# Editing a nanobody against an Mss4-like protein

The target is an Mss4-like protein from Sordariales, possibly a single domain of it: MSAPYHGSCLCDGVRFTVSSGPMGITECYCGHCRKGSGGNSQIMAVFAGKDVTFESGQDRVATYTFTNTTSGKGKDKTFCKTCGAQLWTVPDAAKSSNLLLIRTSLLDEGLEMKPDNAIFTRTRPAWVPAIEGVENHEAAP

The starting nanobody, numbered sequentially rather than by an antibody scheme: QVQLQESGGGLVQAGGSLRLSCAASGSGSDFYTMTWYRQAPGKQREWVATMFVYGFLSYASSVEGRFTLSRDNAKNTVYLQMNSLKPEDTAVYYCNLKNYGREYWGQGTQVTVSS

Folding the sequences together gives this model.
Amino acid sequence: MSAPYHGSCLCDGVRFTVSSGPMGITECYCGHCRKGSGGNSQIMAVFAGKDVTFESGQDRVATYTFTNTTSGKGKDKTFCKTCGAQLWTVPDAAKSSNLLLIRTSLLDEGLEMKPDNAIFTRTRPAWVPAIEGVENHEAAP
Amino acid sequence: QVQLQESGGGLVQAGGSLRLSCAASGSGSDFYTMTWYRQAPGKQREWVATMFVYGFLSYASSVEGRFTLSRDNAKNTVYLQMNSLKPEDTAVYYCNLKNYGREYWGQGTQVTVSS
Repeated sequence: MSAPYHGSCLCDGVRFTVSSGPMGITECYCGHCRKGSGGNSQIMAVFAGKDVTFESGQDRVATYTFTNTTSGKGKDKTFCKTCGAQLWTVPDAAKSSNLLLIRTSLLDEGLEMKPDNAIFTRTRPAWVPAIEGVENHEAAP
Repeated sequence: QVQLQESGGGLVQAGGSLRLSCAASGSGSDFYTMTWYRQAPGKQREWVATMFVYGFLSYASSVEGRFTLSRDNAKNTVYLQMNSLKPEDTAVYYCNLKNYGREYWGQGTQVTVSS
């Protein structure tokens, strides 16, 4: 699986490409990711923001900044204003590095993107099995 | 091609401190996930701590509050500061670097904590 990667929102009004490979793929079970995805977790691939190019619909994206964090610093969620699909998240720690955590469900290639780690697994529902071969990290201490 | 060099191990008395280093070379990027593992004689390898590429730090419960990860970007080196060491921390410590689809291991450095 190689670059470029192709992403789009639910309504296809936002389209983008990524010209480099992901630096890692994380499954997150924290409350923000559950609410943001509407599922038990959110699977995100980490890319350099400089390698992401909007092909169309850049004017249709918006950012919600969640500031209810221990540090008080914002966590940005970028989404399509028309259909509501979340495109990517930028956590506080990634802002200075210009990294985007892109939801794999929005990538055409996402079906092949098995996570290599899971975080905040303390809040994984008891009835949800862990993915075989994936390193689990309970939470930030 | 990435090569990892661990250093900083040694013999220390209980309550003491050591700082392990994991230097990466051959990398064209500062953006890797680095993990420390350890293995004591006769035991399975145990996860110790991870510095994720996006800055998240994760520690095993047995070391939380005593061990601290940090990074020197100019040297492409990740450090594990180990304070308040206990005899059960005795092990060979390995650093591991992951980029999606690729994984690299160091050869390990011995840490021995005497009581």

All structures here, and all verdicts on whether an edit helps, harms or preserves binding, are computed rather than measured.

## 1. V53F

By the model, V53F makes the nanobody far less likely to bind. Val53, in the binder's CDR2, rests against target Met23 and Val46, whereas the mutant cannot be placed reliably on the target. Both side chains are hydrophobic, so the ring is probably too bulky for this spot. The starting design remains the parent sequence.

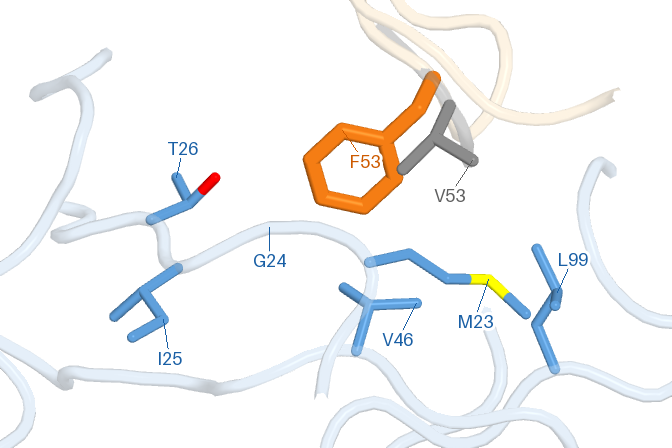
V53F near target Met23 and Val46, with the old side chain in gray, the new one in orange and target residues in blue. Dashes in these pictures mark polar contacts in a single prediction; the text goes by what most predictions agree on, which may be fewer bonds.

## 2. Y54D

With Y54D, predicted binding becomes much less likely. CDR2 Tyr54 hydrogen-bonds to target Thr26 and lies across Thr26, Val46 and Leu101, all on strands. The mutant has no dependable pose, plausibly because aspartate covers little of this largely nonpolar patch and brings a charge that is costly to bury.

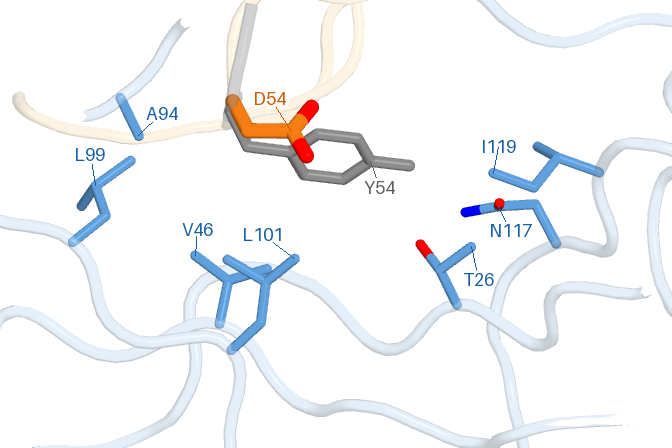
Y54D with target Thr26, Val46 and Leu101.

## 3. Y54R

The Y54R mutant is also far less likely to bind in the model. No convincing complex emerges to replace the tyrosine's contacts. Arginine is long and positive where aspartate is short and negative, which suggests that this patch disfavors charge of either sign. Tyr54 stays.

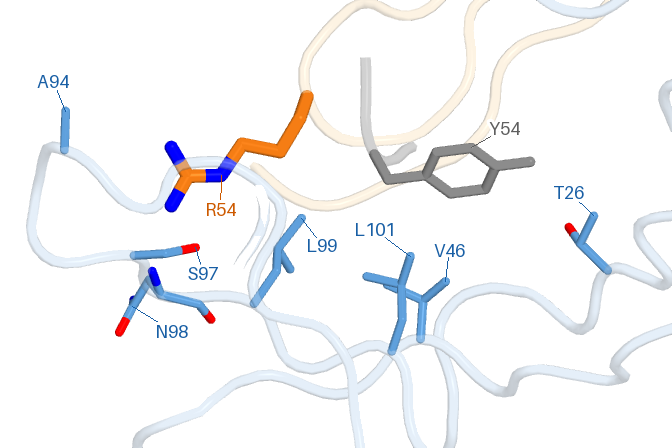
Y54R with target Thr26, Val46, Leu99 and Leu101.

## 4. K98G

K98G lowers the predicted likelihood of binding and is dropped. Lys98 in CDR3 only grazes target Glu135, and glycine has no lasting contact, although binder Tyr100 picks up target Met23. So small a loss hardly explains the result; glycine may make the loop too flexible.

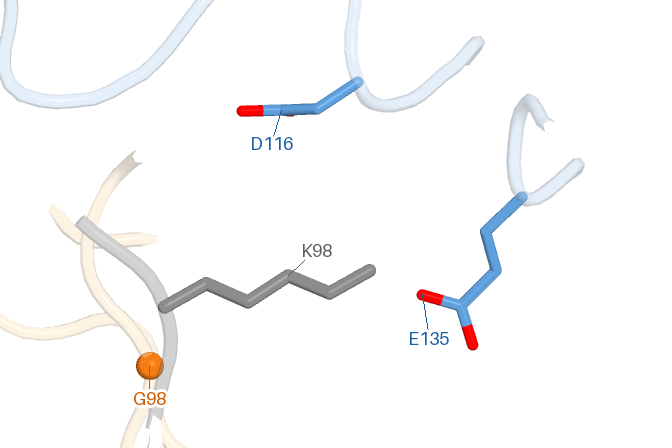
K98G with target Asp116 and Glu135.

## 5. T50Y+Y54W+S58H+Y100I

T50Y+Y54W+S58H+Y100I is, by the model, about as likely to bind as the parent sequence, which is retained. In CDR2, Tyr50 gains a hydrogen bond to target His137, while His58 gives up serine's bond to that residue for one to the backbone of target Ala139. Trp54 still covers target Thr26 and Val46 but loses Leu101 and the hydrogen bond. In CDR3, Ile100 keeps target Pro22 and trades Met1 and Ile25 for Met23, with which it pairs backbone to backbone. Gains and losses may cancel, but no edit can be judged separately.

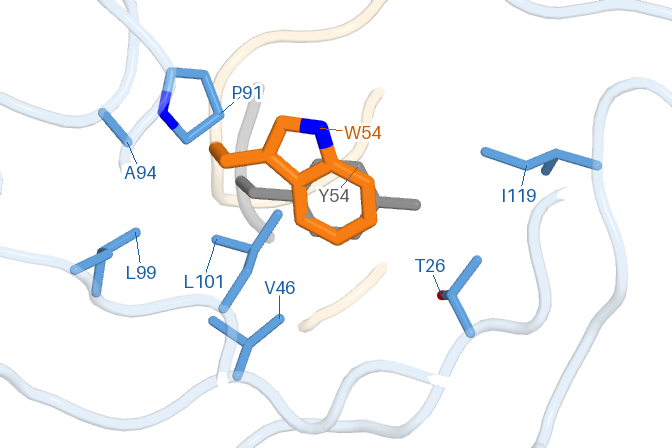
Y54W with target Thr26, Val46 and Leu101.

## 6. F31V+Y54H+F56H+Y100M

The model rates F31V+Y54H+F56H+Y100M much less likely to bind. In the parent sequence, CDR1 Phe31 meets target Met23, CDR2 Phe56 meets target Ile119, Phe120 and Ala140, and Tyr54 and Tyr100 cover their own patches. The mutant has no trustworthy pose. Shrinking all these aromatic side chains together probably removes too much nonpolar surface, though the blame cannot be divided.

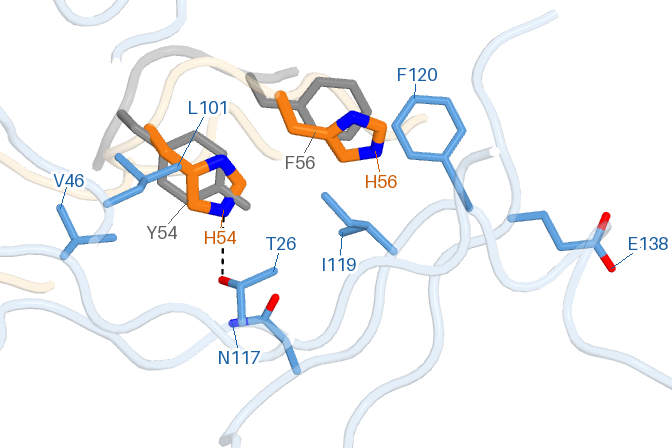
Y54H+F56H with target Thr26, Val46, Ile119 and Phe120.

## 7. F31M+K98Y+N99M+Y100M

For F31M+K98Y+N99M+Y100M, the computed chance of binding falls steeply. The binder loses the rings that met target Met23 (Phe31) and Met1, Pro22 and Ile25 (Tyr100), while Lys98 and Asn99 had only glancing contacts. Rewriting three consecutive CDR3 residues could also reshape the loop, but without a credible pose the cause stays open.

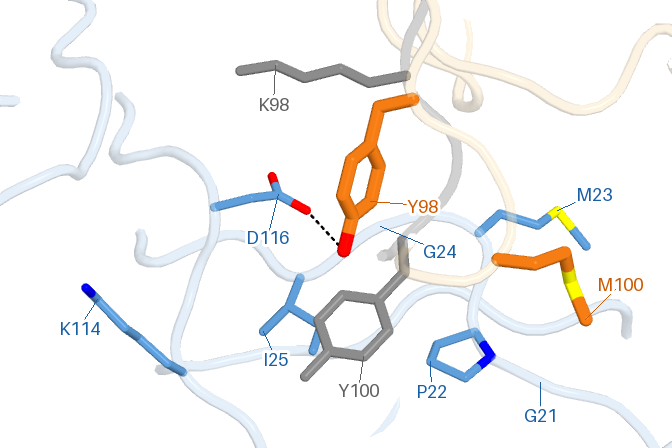
K98Y+Y100M with target Pro22, Met23, Ile25 and Asp116.

## 8. G28L

G28L is more likely to bind, by the model, and becomes the parent sequence. Neither glycine nor leucine at this CDR1 position holds a contact with the target, but the neighbors change. Binder Ser29 gains a hydrogen bond to target Ser97, and binder Tyr32 settles onto target Met23 and Gly24. Meanwhile, binder Phe31 loses its packing against Met23, and framework Tyr37 loses its bond to target Glu135. The benefit appears indirect: leucine allows fewer backbone conformations than glycine and may favor a loop shape that presents Tyr32.

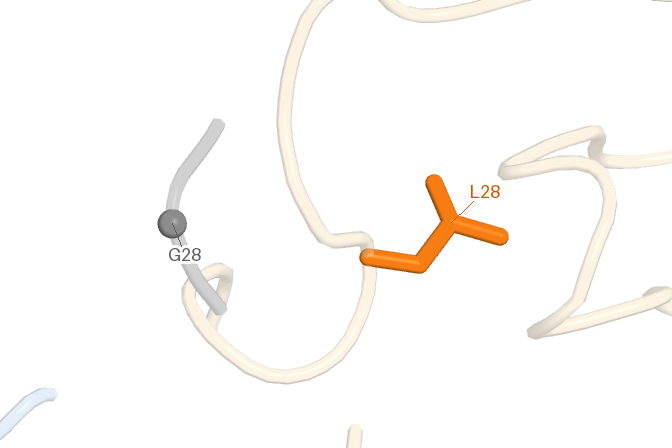
G28L, with the old binder laid onto the new pose and no target residue close enough to draw.

## 9. L57I

L57I leaves the modelled likelihood of binding essentially unchanged and is not adopted. Neither side chain at this CDR2 position engages the target steadily, so exchanging one hydrophobic isomer for the other presumably has little to disturb.

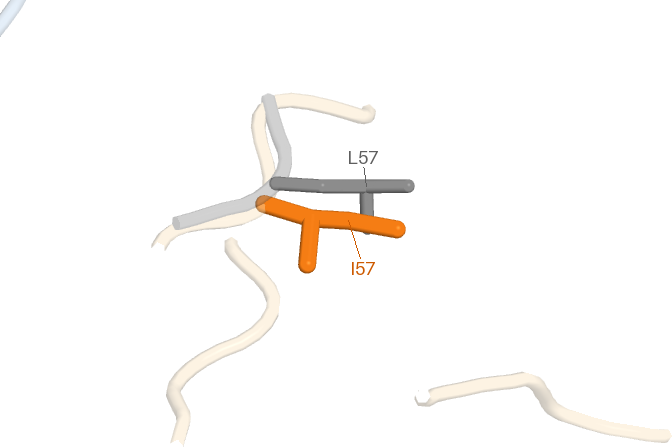
L57I, with no target residue near enough to show.

## 10. S29M+Y32W+F56W+Y100Q

Binding is predicted to be far less likely with S29M+Y32W+F56W+Y100Q. In the parent sequence, Tyr32 touches target Met23, Gly24, Val46 and Asp116, and hydrogen-bonds to Thr26, Asn117 and the Ile25 backbone. Trp32, larger and lacking the hydroxyl, keeps none of this. Met29 loses the bond to target Ser97, and Gln100 gives up a backbone pairing with target Met23, touching only Pro22. Trp56 still reaches target Ile119, but binder Tyr54 parts from target Thr26. The lost Tyr32 network is a plausible cause, though this mutant does not isolate it.

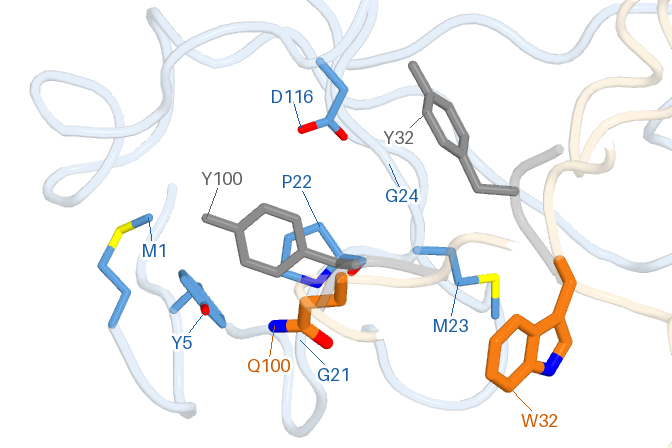
Y32W+Y100Q with target Pro22, Met23, Gly24 and Asp116.

## 11. D30M+F31M+Y32Q+S58R

D30M+F31M+Y32Q+S58R comes out of the model much less likely to bind. Binder Asp30 and Phe31 only brush target Met23, whereas Tyr32 holds its broad network and Ser58 hydrogen-bonds to target His137. No reliable pose is found. Glutamine may be unable to replace the ring's packing, and arginine may crowd the serine's site, but either reading is an inference.

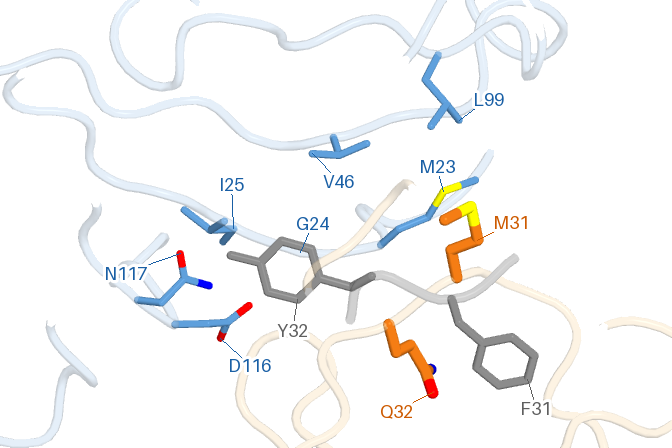
F31M+Y32Q with target Met23, Gly24, Ile25 and Asn117.

## 12. N99L

N99L sharply reduces the predicted chance of binding. CDR3 Asn99 sits against target Met23 in the parent sequence; leucine makes no stable contact, and the nanobody shifts. Binder Phe31 now meets target Met23 and Leu99, while Ser29 and Tyr32 lose the contacts gained with G28L. Asparagine may help hold the loops in position, so a nearby target methionine does not guarantee that a more hydrophobic residue will fit.

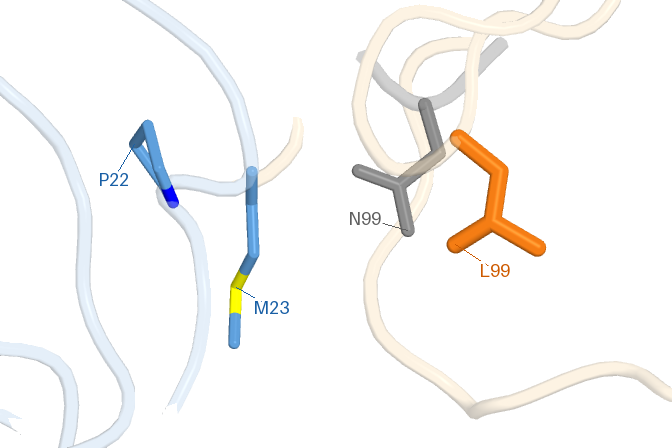
N99L with target Pro22 and Met23.

## 13. Y54F+F56P+L57I+Y100R

The model finds Y54F+F56P+L57I+Y100R more likely to bind, and all four edits join the parent sequence. Phe54 loses the hydrogen bond to target Thr26 but still covers Thr26, Val46, Leu101 and Ile119, so the hydroxyl seems dispensable in this setting. Pro56 keeps target Ile119 and Phe120 while releasing His137 and Ala139, and its ring may stiffen CDR2. Ile57, neutral when tried alone, skims target Ala139 and Ala140.

Arg100 preserves the packing and backbone pairing with target Met23, gives up Met1 and Asp116, and adds a hydrogen bond to the Gly21 backbone, a natural role for a long donor side chain. Elsewhere, binder Tyr32 leaves target Asp116 and binder Val53 leaves target Met23. The credit belongs to the combination.

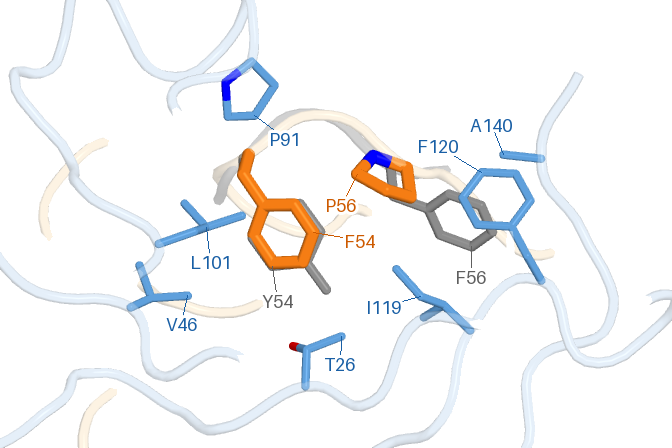
Y54F+F56P with target Thr26, Val46, Leu101, Ile119 and Phe120.

## 14. D30S+Y32W+F52A+I57T

With D30S+Y32W+F52A+I57T, the nanobody is far less likely to bind, by the model. Asp30 and Ile57 are marginal contacts, but Tyr32 is central, and CDR2 Phe52 spans target Asn117, Ile119 and His137, a surface too wide for alanine. The mutant cannot be positioned with confidence. The two aromatic replacements are the likeliest causes, although neither is tested alone.

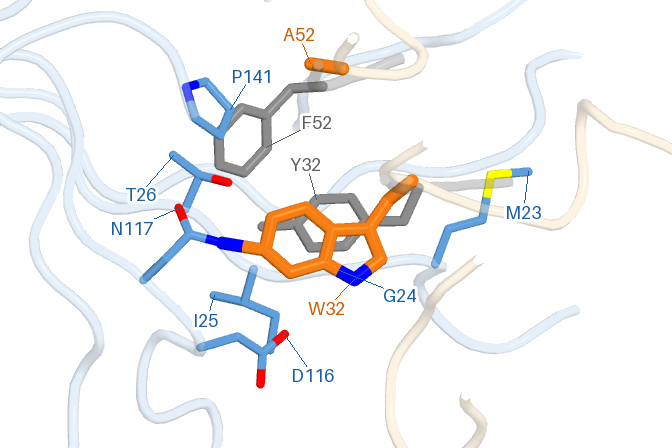
Y32W+F52A with target Met23, Gly24, Ile25 and Asn117.

## 15. F54L

F54L makes predicted binding less likely, so Phe54 stays. Leucine retains target Val46 and Leu101 but misses Thr26 and Ile119. Binder Tyr32 and Arg100 also lose their hydrogen bonds to the backbones of target Ile25 and Gly21, respectively, although Arg100 gains packing on target Gly24, Ile25 and Asp116. Hydrophobicity seems to do part of the job here, with a broad, flat ring covering the patch more fully.

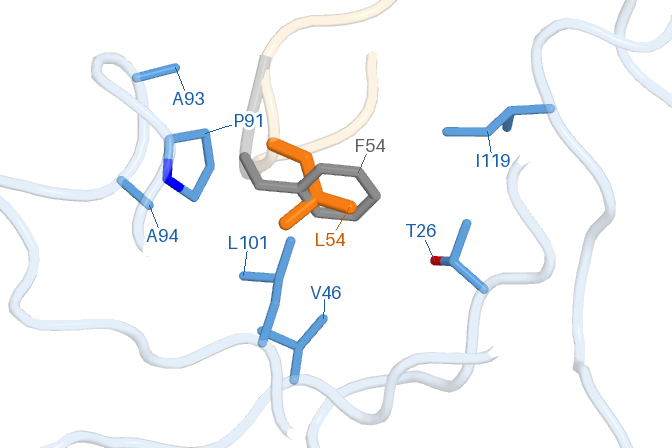
F54L with target Thr26, Val46, Leu101 and Ile119.

## What this target wants from a binder

The best design is mutant 13, carrying G28L+Y54F+F56P+L57I+Y100R. By the model it is far more likely to bind than the starting nanobody, although confidence in its interface is only moderate.

Its sequence: QVQLQESGGGLVQAGGSLRLSCAASGSLSDFYTMTWYRQAPGKQREWVATMFVFGPISYASSVEGRFTLSRDNAKNTVYLQMNSLKPEDTAVYYCNLKNRGREYWGQGTQVTVSS

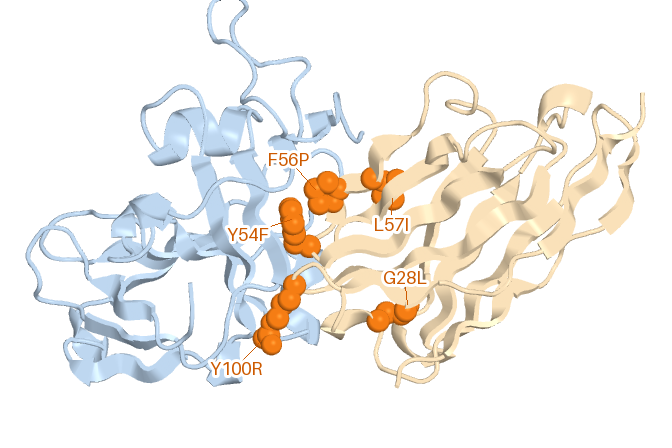
The whole final complex, with the target in pale blue, the binder in pale orange and side chains that differ from the start as orange spheres.

The predictions favor a largely nonpolar CDR2 laid across the target's strands. Position 54 does best with a hydrophobic aromatic ring over target Thr26, Val46, Leu101 and Ile119: phenylalanine or tyrosine serves, leucine does less well, and aspartate and arginine do very poorly. Beside it, compact Val53 is preferred to phenylalanine. Phe52 covers target Asn117, Ile119 and His137, and proline or phenylalanine at 56 meets target Ile119 and Phe120. Binder Trp47, Thr50 and Ser58 gather around target His137, with the serine supplying a hydrogen bond.

Along target Gly21 to Ile25, the predictions favor packing combined with hydrogen bonds to the backbone, supplied by binder Tyr32 and Arg100. Every mutant that replaces Tyr32 fares much worse, though each carries other edits too. Binder Ser29 adds a hydrogen bond to target Ser97.

Residues with little direct contact also matter, probably through loop shape: the model prefers Leu28 and Lys98 to glycine, and Asn99 to leucine. It disfavors charge at 54, extra bulk at 53, and combinations that strip several aromatic contacts without replacing them.